# Designing a helical minibinder against a LEA type 2 family protein

The site on this LEA type 2 family protein from Planctomycetota posed a problem of covering a broad, oily surface. Its strands and helices presented mostly aliphatic and aromatic side chains, with a few lysines and arginines among them. A 77-residue minibinder had to fit both kinds of chemistry, chiefly with its first two helices and the loop after them.

Target sequence: MNCPAGLRVAVVAAGAAVWLSSLTGCAALQKPTAEIVGMTVQNVALDQATMLFNVKVDNPYGVPLPLGTLDYALSSQGRRFLSGTATDLGAVPAGASKTLDVPVRLSYLELMNAVKDVRPGSTVPYQADLGLSMDLPWMGTHRVPMSRDGQLTVPTTSSLLDRLRGLAR

Starting binder: DSEEELEEQMEDFVVKAAPKMLKLLKELNGDDDEEAEEMAIIAAMVFYLFLQIFMDIFRGLFADDEEEEEEKKKKKQ

Modelled complex:
Amino acid sequence: MNCPAGLRVAVVAAGAAVWLSSLTGCAALQKPTAEIVGMTVQNVALDQATMLFNVKVDNPYGVPLPLGTLDYALSSQGRRFLSGTATDLGAVPAGASKTLDVPVRLSYLELMNAVKDVRPGSTVPYQADLGLSMDLPWMGTHRVPMSRDGQLTVPTTSSLLDRLRGLAR
Amino acid sequence: DSEEELEEQMEDFVVKAAPKMLKLLKELNGDDDEEAEEMAIIAAMVFYLFLQIFMDIFRGLFADDEEEEEEKKKKKQ
Repeated sequence: MNCPAGLRVAVVAAGAAVWLSSLTGCAALQKPTAEIVGMTVQNVALDQATMLFNVKVDNPYGVPLPLGTLDYALSSQGRRFLSGTATDLGAVPAGASKTLDVPVRLSYLELMNAVKDVRPGSTVPYQADLGLSMDLPWMGTHRVPMSRDGQLTVPTTSSLLDRLRGLAR
Repeated sequence: DSEEELEEQMEDFVVKAAPKMLKLLKELNGDDDEEAEEMAIIAAMVFYLFLQIFMDIFRGLFADDEEEEEEKKKKKQ
């Protein structure tokens, strides 16, 4: 049974661990959640774009969830085309939700180089890197890293693809 | 629905970014043929797909390993 194993980010939060173990079972436990709920374009320049994602974090724990700093990057074939860092995130109060502003930078050049041989129907490999650096009582700052890899398939038809082709005319 | 609105915002953003990508590609390769246009269109489409992956990364921020593996499988399908 792996009830505590799924709390990679919250594993270093002493209060969260105490909550999880108090039930003494494999029953589903409430965990913090994060979900992008909005996006604002900050700037669309010639070589890059920046956007601000609104990330809602829900903390079901009875203690504050320290967030500190969040860093993230998305790459394909060694090209880091999307990245950012959100600093001074503070904490999500016990039993509350907080919406964070997460800045993201897109490099047009790195993206185009990553996908230069891609066609509709192709698969594109990717690697995602995420890190949450939390200030913990008695332990100081800890970075909890997360990496994911996978592939996506470029659709041969879609309404967005048609819309984009209309712009090229 | 907030998810539908977010997807629309992401699509609109990609549509705004695509002309910039095309302009940059033409400056780098010095050509305005159909190949340059198709490359920019594909880059914009892939960008949209990666925005959706970026959303899923945050959903997995607090997820356990079993949930992360299941989400990866859904993305591959």

All structures and binding outcomes here were predicted by computation, and none was measured. Each mutant carried two replacements in the binder and was compared with the incumbent, the best design up to that point.

## The first helix and the edges of the site

L6A/M39F was predicted to be harmful. In the starting binder, Leu6 had rested on the target's Ile36 and Gly38, and Met39 on the target's Met112 and Lys116. The mutant could not be placed reliably on the target, leaving it unclear whether shrinking one side chain or enlarging the other mattered more.

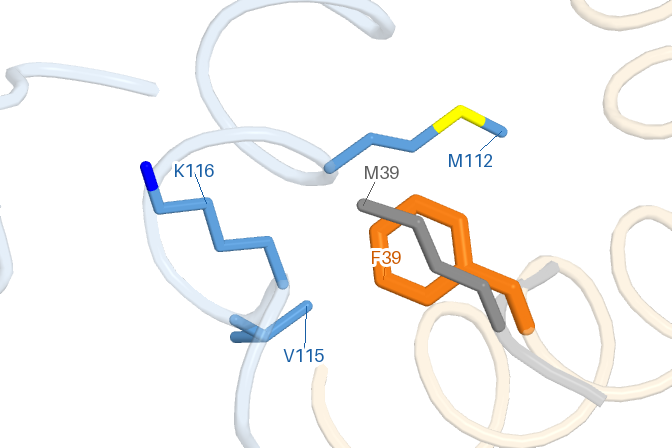
M39F near target Met112, Val115 and Lys116, with the old side chain gray, the new one orange and target residues blue. The close-ups each come from a single predicted structure, whose polar contacts are dashed; some don't hold up in repeat predictions, and the text doesn't count them.

I42M/R59K left predicted binding about the same. Methionine kept the isoleucine's contacts with target Val118 and Pro120 and added Arg119, while lysine, like the arginine before it, only grazed target Ala34. Both replacements preserved the chemistry, and the starting design remained the incumbent.

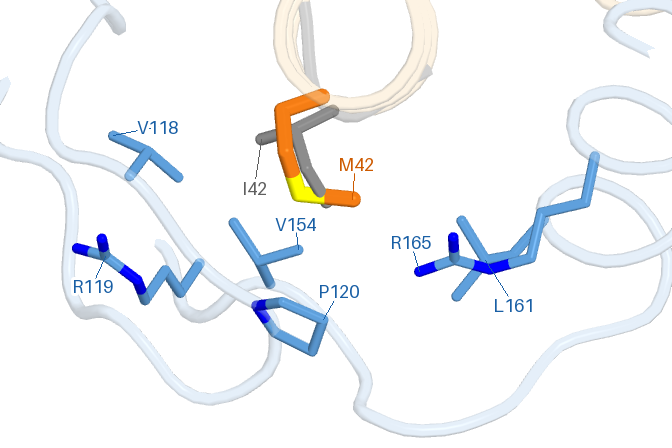
I42M beside target Val118, Arg119 and Pro120.

E11K/D64I was predicted to be harmless but brought no gain. Binder residue 11 lay against target Leu160 with either charge, presumably through its hydrocarbon stem. Isoleucine at 64 gave up a salt bridge to target Lys31 and met target Met146 instead, suggesting that this ion pair was dispensable.

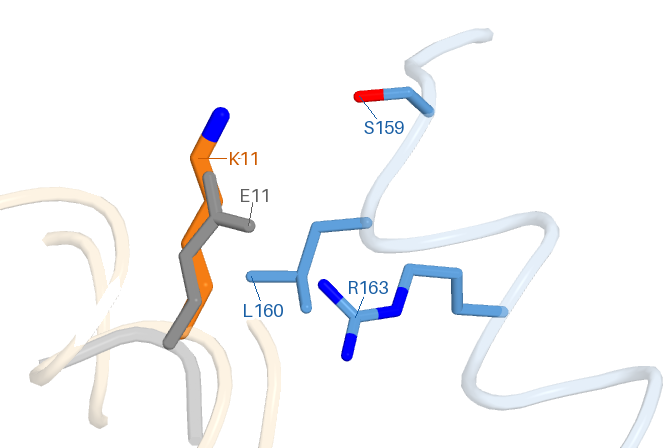
E11K beside target Ser159, Leu160 and Arg163.

L6W/K72Q was expected to hurt. Tryptophan kept target Ile36 but lost Gly38, and the binder's Phe54 came away from target Ile36 and Phe53. Since binder residue 72 made no lasting contact in either form, the bulky indole was the likelier cause.

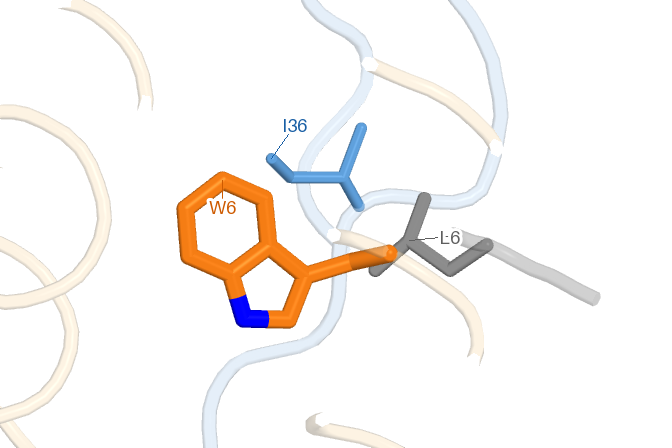
L6W beside target Ile36, with the old binder laid onto the new pose.

## The second helix and the loop beyond it

With M55A/F62R, the modelled interface held roughly level. Alanine barely reached target Ile36, which methionine had covered. Arginine lost all the contacts of the binder's Phe62, which had spanned target Pro32, Thr33, Ala34, Val57 and Leu65. The contacts did not explain why so much lost packing cost so little.

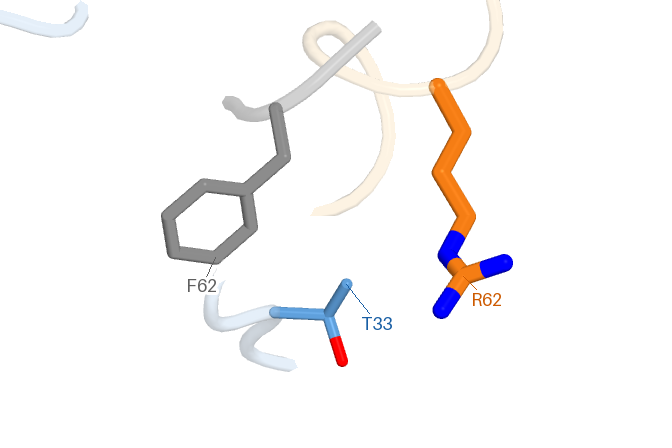
F62R near target Thr33, with the old binder laid onto the new pose.

A43L/M55V was predicted to bind more tightly and became the incumbent. Alanine at 43 had touched target Leu111, and leucine reached Met112 as well, plausibly filling spare room against that target helix. Valine at 55 retained the contact with target Ile36. The binder's Lys20 also gained a hydrogen bond to the backbone of target Val44, although a few contacts faded elsewhere. Neither replacement could be credited separately.

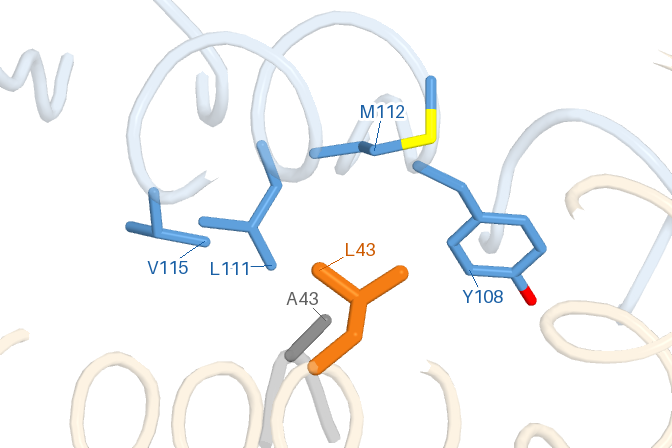
A43L among target Tyr108, Leu111, Met112 and Val115.

## The target's strands and the binder's charged residues

K20E/L61S was predicted to bind more weakly. Glutamate still touched target Val44 but could not donate the lysine's hydrogen bond to its backbone. Serine at 61 left target Ala34 and Leu130 for Met146, and the binder's neighboring Phe62 lost target Val57 and Leu65. Either the missing donor or the loosened loop could have been responsible.

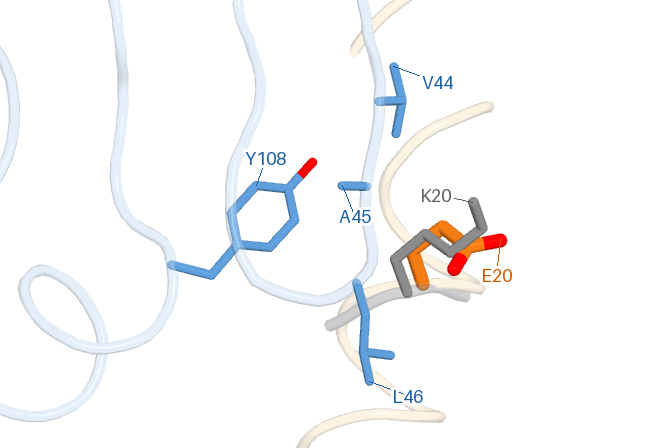
K20E near target Val44, Ala45, Leu46 and Tyr108.

D12N/F13L was expected to help greatly, and both replacements were carried forward. Asparagine turned the salt bridge with target Arg163 into a hydrogen bond. Leucine kept target Met39, Val41 and Met51 while releasing Val44 and Ala49. The binder's Lys16 now reached target Val44, and its Lys20 lay on target Leu46 and Tyr108. The smaller side chain may have let the first helix settle better, though the asparagine's share was unknown.

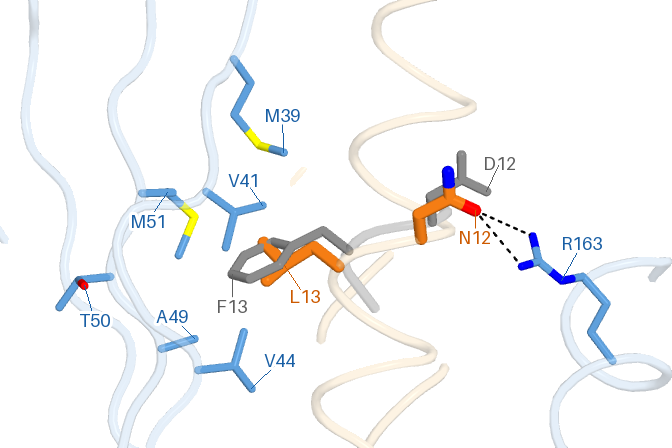
F13L and D12N with target Met39, Val41, Val44, Met51 and Arg163.

The modelled interface deteriorated with L13M/R59W. Methionine touched the same target residues as leucine, while tryptophan pressed on target Ala34, which arginine had only brushed. The salt bridge from binder Asp64 to target Lys31 disappeared, but it had been lost without penalty before. Methionine's flexibility or tryptophan's bulk may have mattered; the contacts gave no clear answer.

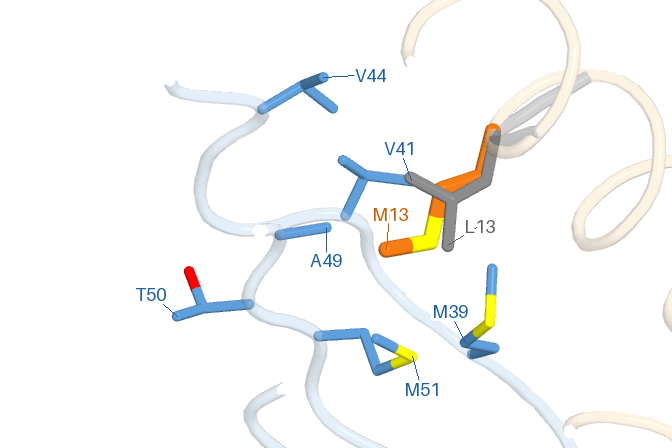
L13M beside target Met39, Val41 and Met51.

L49K/I57F made little predicted difference and was set aside. Lysine kept target Leu152 and exchanged Val154 for Pro155, its long stem apparently standing in for leucine. Phenylalanine added target Ser147 and Arg148 to the isoleucine's Ala128 and Leu130. A wider footprint did not by itself make a better design.

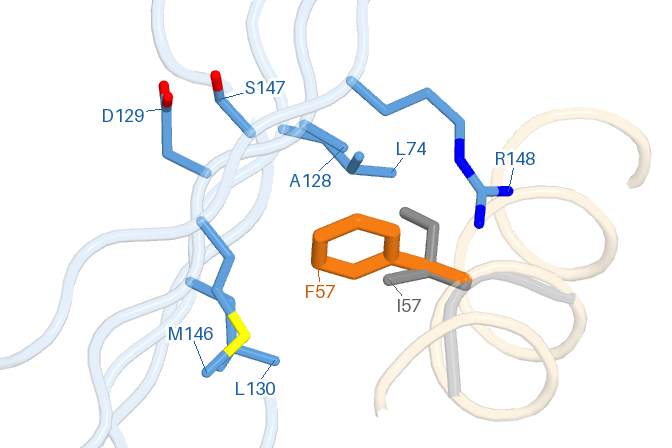
I57F beside target Ala128, Leu130, Ser147 and Arg148.

L6N/D64E was predicted to be very harmful. Leucine had covered target Ile36, Gly38 and Met39, whereas asparagine kept only Ile36, despite hydrogen bonding to its backbone. Glutamate at 64 touched target Lys31 without the aspartate's salt bridge. Because position 64 had already tolerated isoleucine, the loss of nonpolar packing at 6 seemed the better explanation.

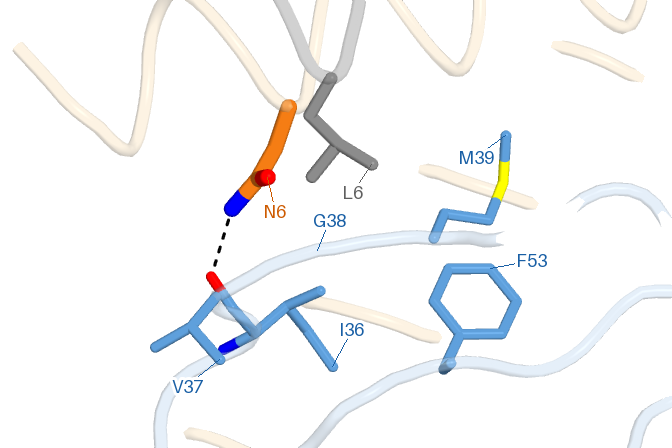
L6N beside target Ile36, Gly38 and Met39.

E11R/L13K was also expected to hurt badly. The incumbent's Glu11 had touched target Leu160 and paired with Arg163, and its Leu13 had sat among target Met39, Val41 and Met51. No trustworthy arrangement emerged for the mutant. Lysine had been tolerated at 11 in an earlier background, so a charge in the oily patch at 13 was the stronger suspect, although repulsion from target Arg163 may have contributed.

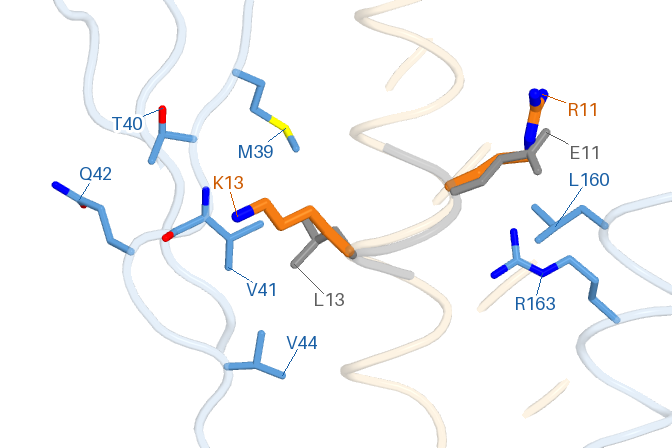
L13K and E11R near target Met39, Val41, Leu160 and Arg163, with the mutant laid onto the earlier design's pose.

## The hydrophobic center and its flanks

The modelled interface improved with L43M/F58L, which became the incumbent. Methionine at 43 kept target Met112 and traded Leu111 for Tyr108. Leucine at 58 retained only Ile36 of the phenylalanine's target partners, dropping Val55 and Leu70, while the binder's Phe54 shifted from target Ile36 to Val102. A flexible chain at one position and less bulk at the other may together have seated the second helix better.

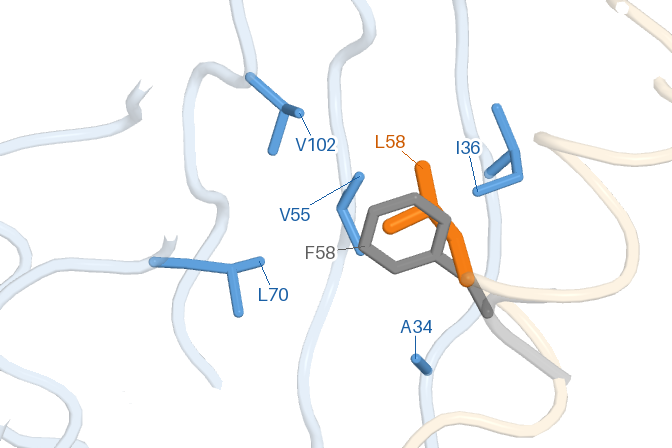
F58L near target Ile36, Val55, Leu70 and Val102.

F54Y/F62R was predicted to bind far more weakly. Tyrosine kept target Phe53, Tyr72 and Val104 but lost Leu82 and Val102, and arginine again shed the packing of the binder's Phe62. F62R had cost little in an earlier pairing, which pointed to the hydroxyl at 54, probably hard to accommodate in a nonpolar pocket. The background had changed, however, so the loop could also have mattered.

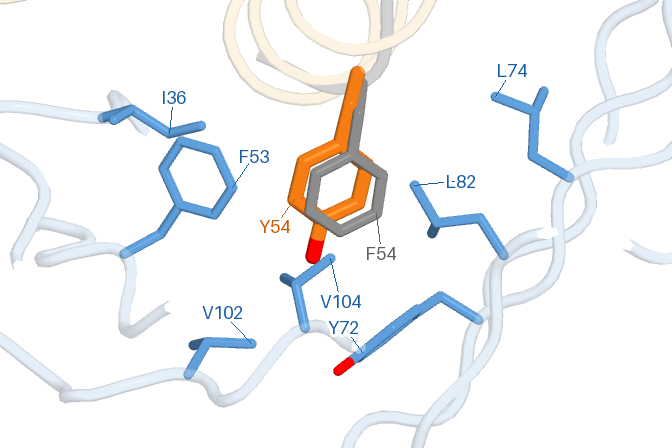
F54Y among target Phe53, Tyr72, Leu82, Val102 and Val104.

M21E/K23R was expected to hurt. Glutamate remained against target Tyr108, as methionine had been, and arginine made fuller contact with target Leu46 than lysine had. The contacts alone did not account for the decline, but placing a carboxylate against an aromatic, largely nonpolar surface was a plausible cost.

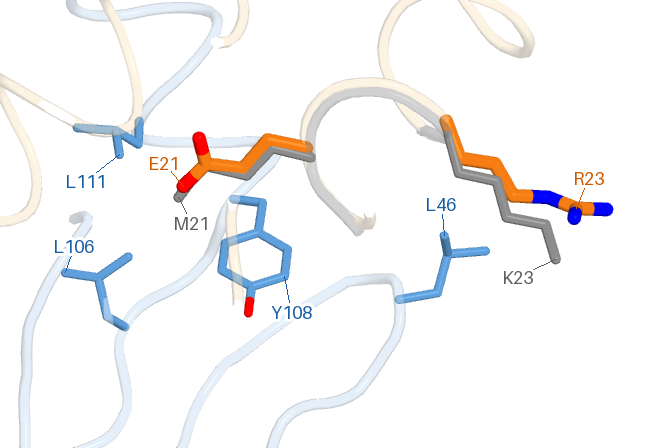
M21E and K23R near target Leu46, Leu106, Tyr108 and Leu111.

F50M/R59A was predicted to be harmless, and the incumbent stood. Methionine preserved the ring's contacts with target Leu74, Phe81, Tyr126 and Leu152, missing only Val124. Alanine at 59 skimmed target Ala34 and Ile36, as arginine had. The pocket around binder residue 50 appeared to need hydrophobic bulk more than aromaticity.

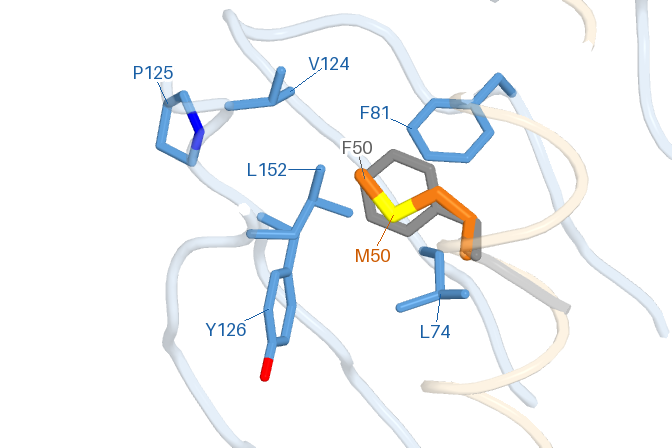
F50M among target Leu74, Phe81, Val124, Tyr126 and Leu152.

L25F/E70V neither helped nor hurt appreciably in the prediction. Phenylalanine lay on target Met112 just as leucine had, and binder residue 70 stayed clear of the target. Nearby contacts were reshuffled, but the larger ring found no new partner.

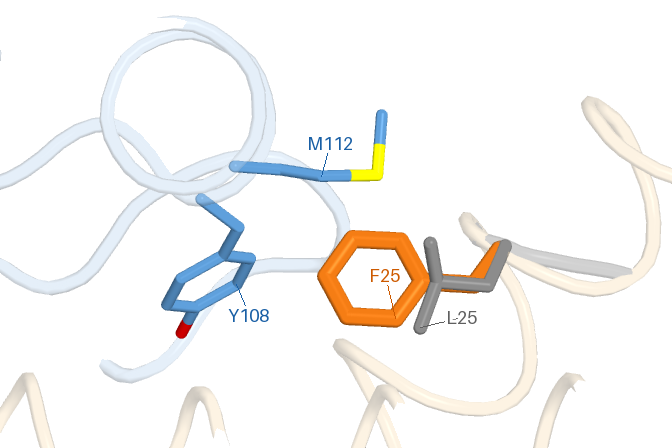
L25F beside target Tyr108 and Met112.

For K20R/D64Q, the modelled interface was essentially unchanged in quality, so neither replacement was kept. Arginine matched the lysine's contacts with target Ala45, Leu46 and Tyr108 and added a hydrogen bond to the backbone of Val44. Glutamine lost the aspartate's faint contact with target Lys31. The extra hydrogen bond brought no evident net benefit.

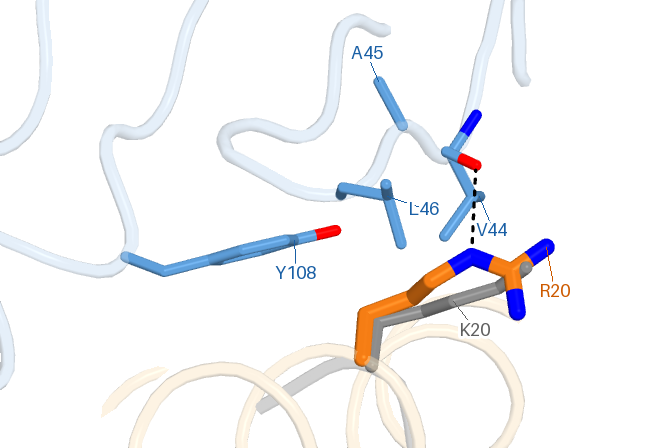
K20R beside target Val44, Ala45, Leu46 and Tyr108.

## The whole interface

The best design was the one produced by L43M/F58L. It differed from the start by D12N/F13L/A43M/M55V/F58L and was predicted to bind far more tightly, with a confidently modelled interface.

Final binder: DSEEELEEQMENLVVKAAPKMLKLLKELNGDDDEEAEEMAIIMAMVFYLFLQIFVDILRGLFADDEEEEEEKKKKKQ

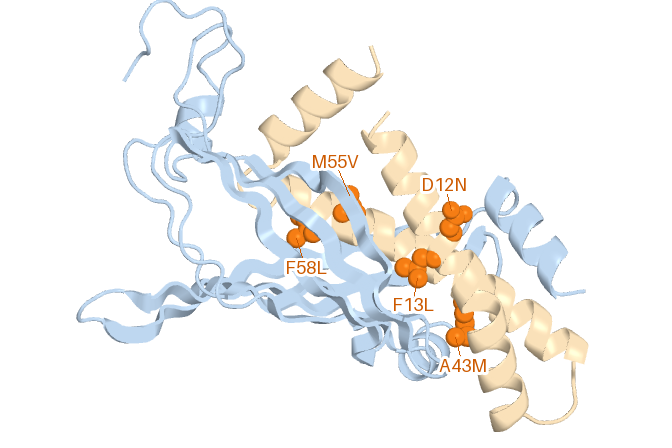
The final complex, with the target pale blue, the binder pale orange and side chains that differ from the start shown as orange spheres.

The predictions favored a continuous nonpolar face with side chains sized to fit. On the binder's first helix, that meant leucine at 6 against target Ile36, leucine at 13 against target Met39, Val41 and Met51, and methionine at 21 against target Tyr108. On the second, it meant methionine at 43 against target Tyr108 and Met112, a large hydrophobe at 50, phenylalanine at 54 in the pocket lined by target Phe53 and Tyr72, and medium aliphatic residues at 55 and 58. The binder's Met45 and Phe47 also packed extensively, though neither was varied.

Polar residues suited the margins. The binder's Glu11 and Asn12 engaged target Arg163, its Glu38 paired with target Arg165, and either lysine or arginine served at 20. Binder position 64 tolerated varied chemistry, and 59 accepted lysine or alanine.

Because replacements came in pairs, the cautions remained inferences. The predictions argued against a small, polar or very bulky residue at binder position 6, a charge at 13, a hydroxyl at 54, and glutamate at 20 or 21. They favored a snug hydrophobic fit over simply adding larger rings or more hydrogen bonds.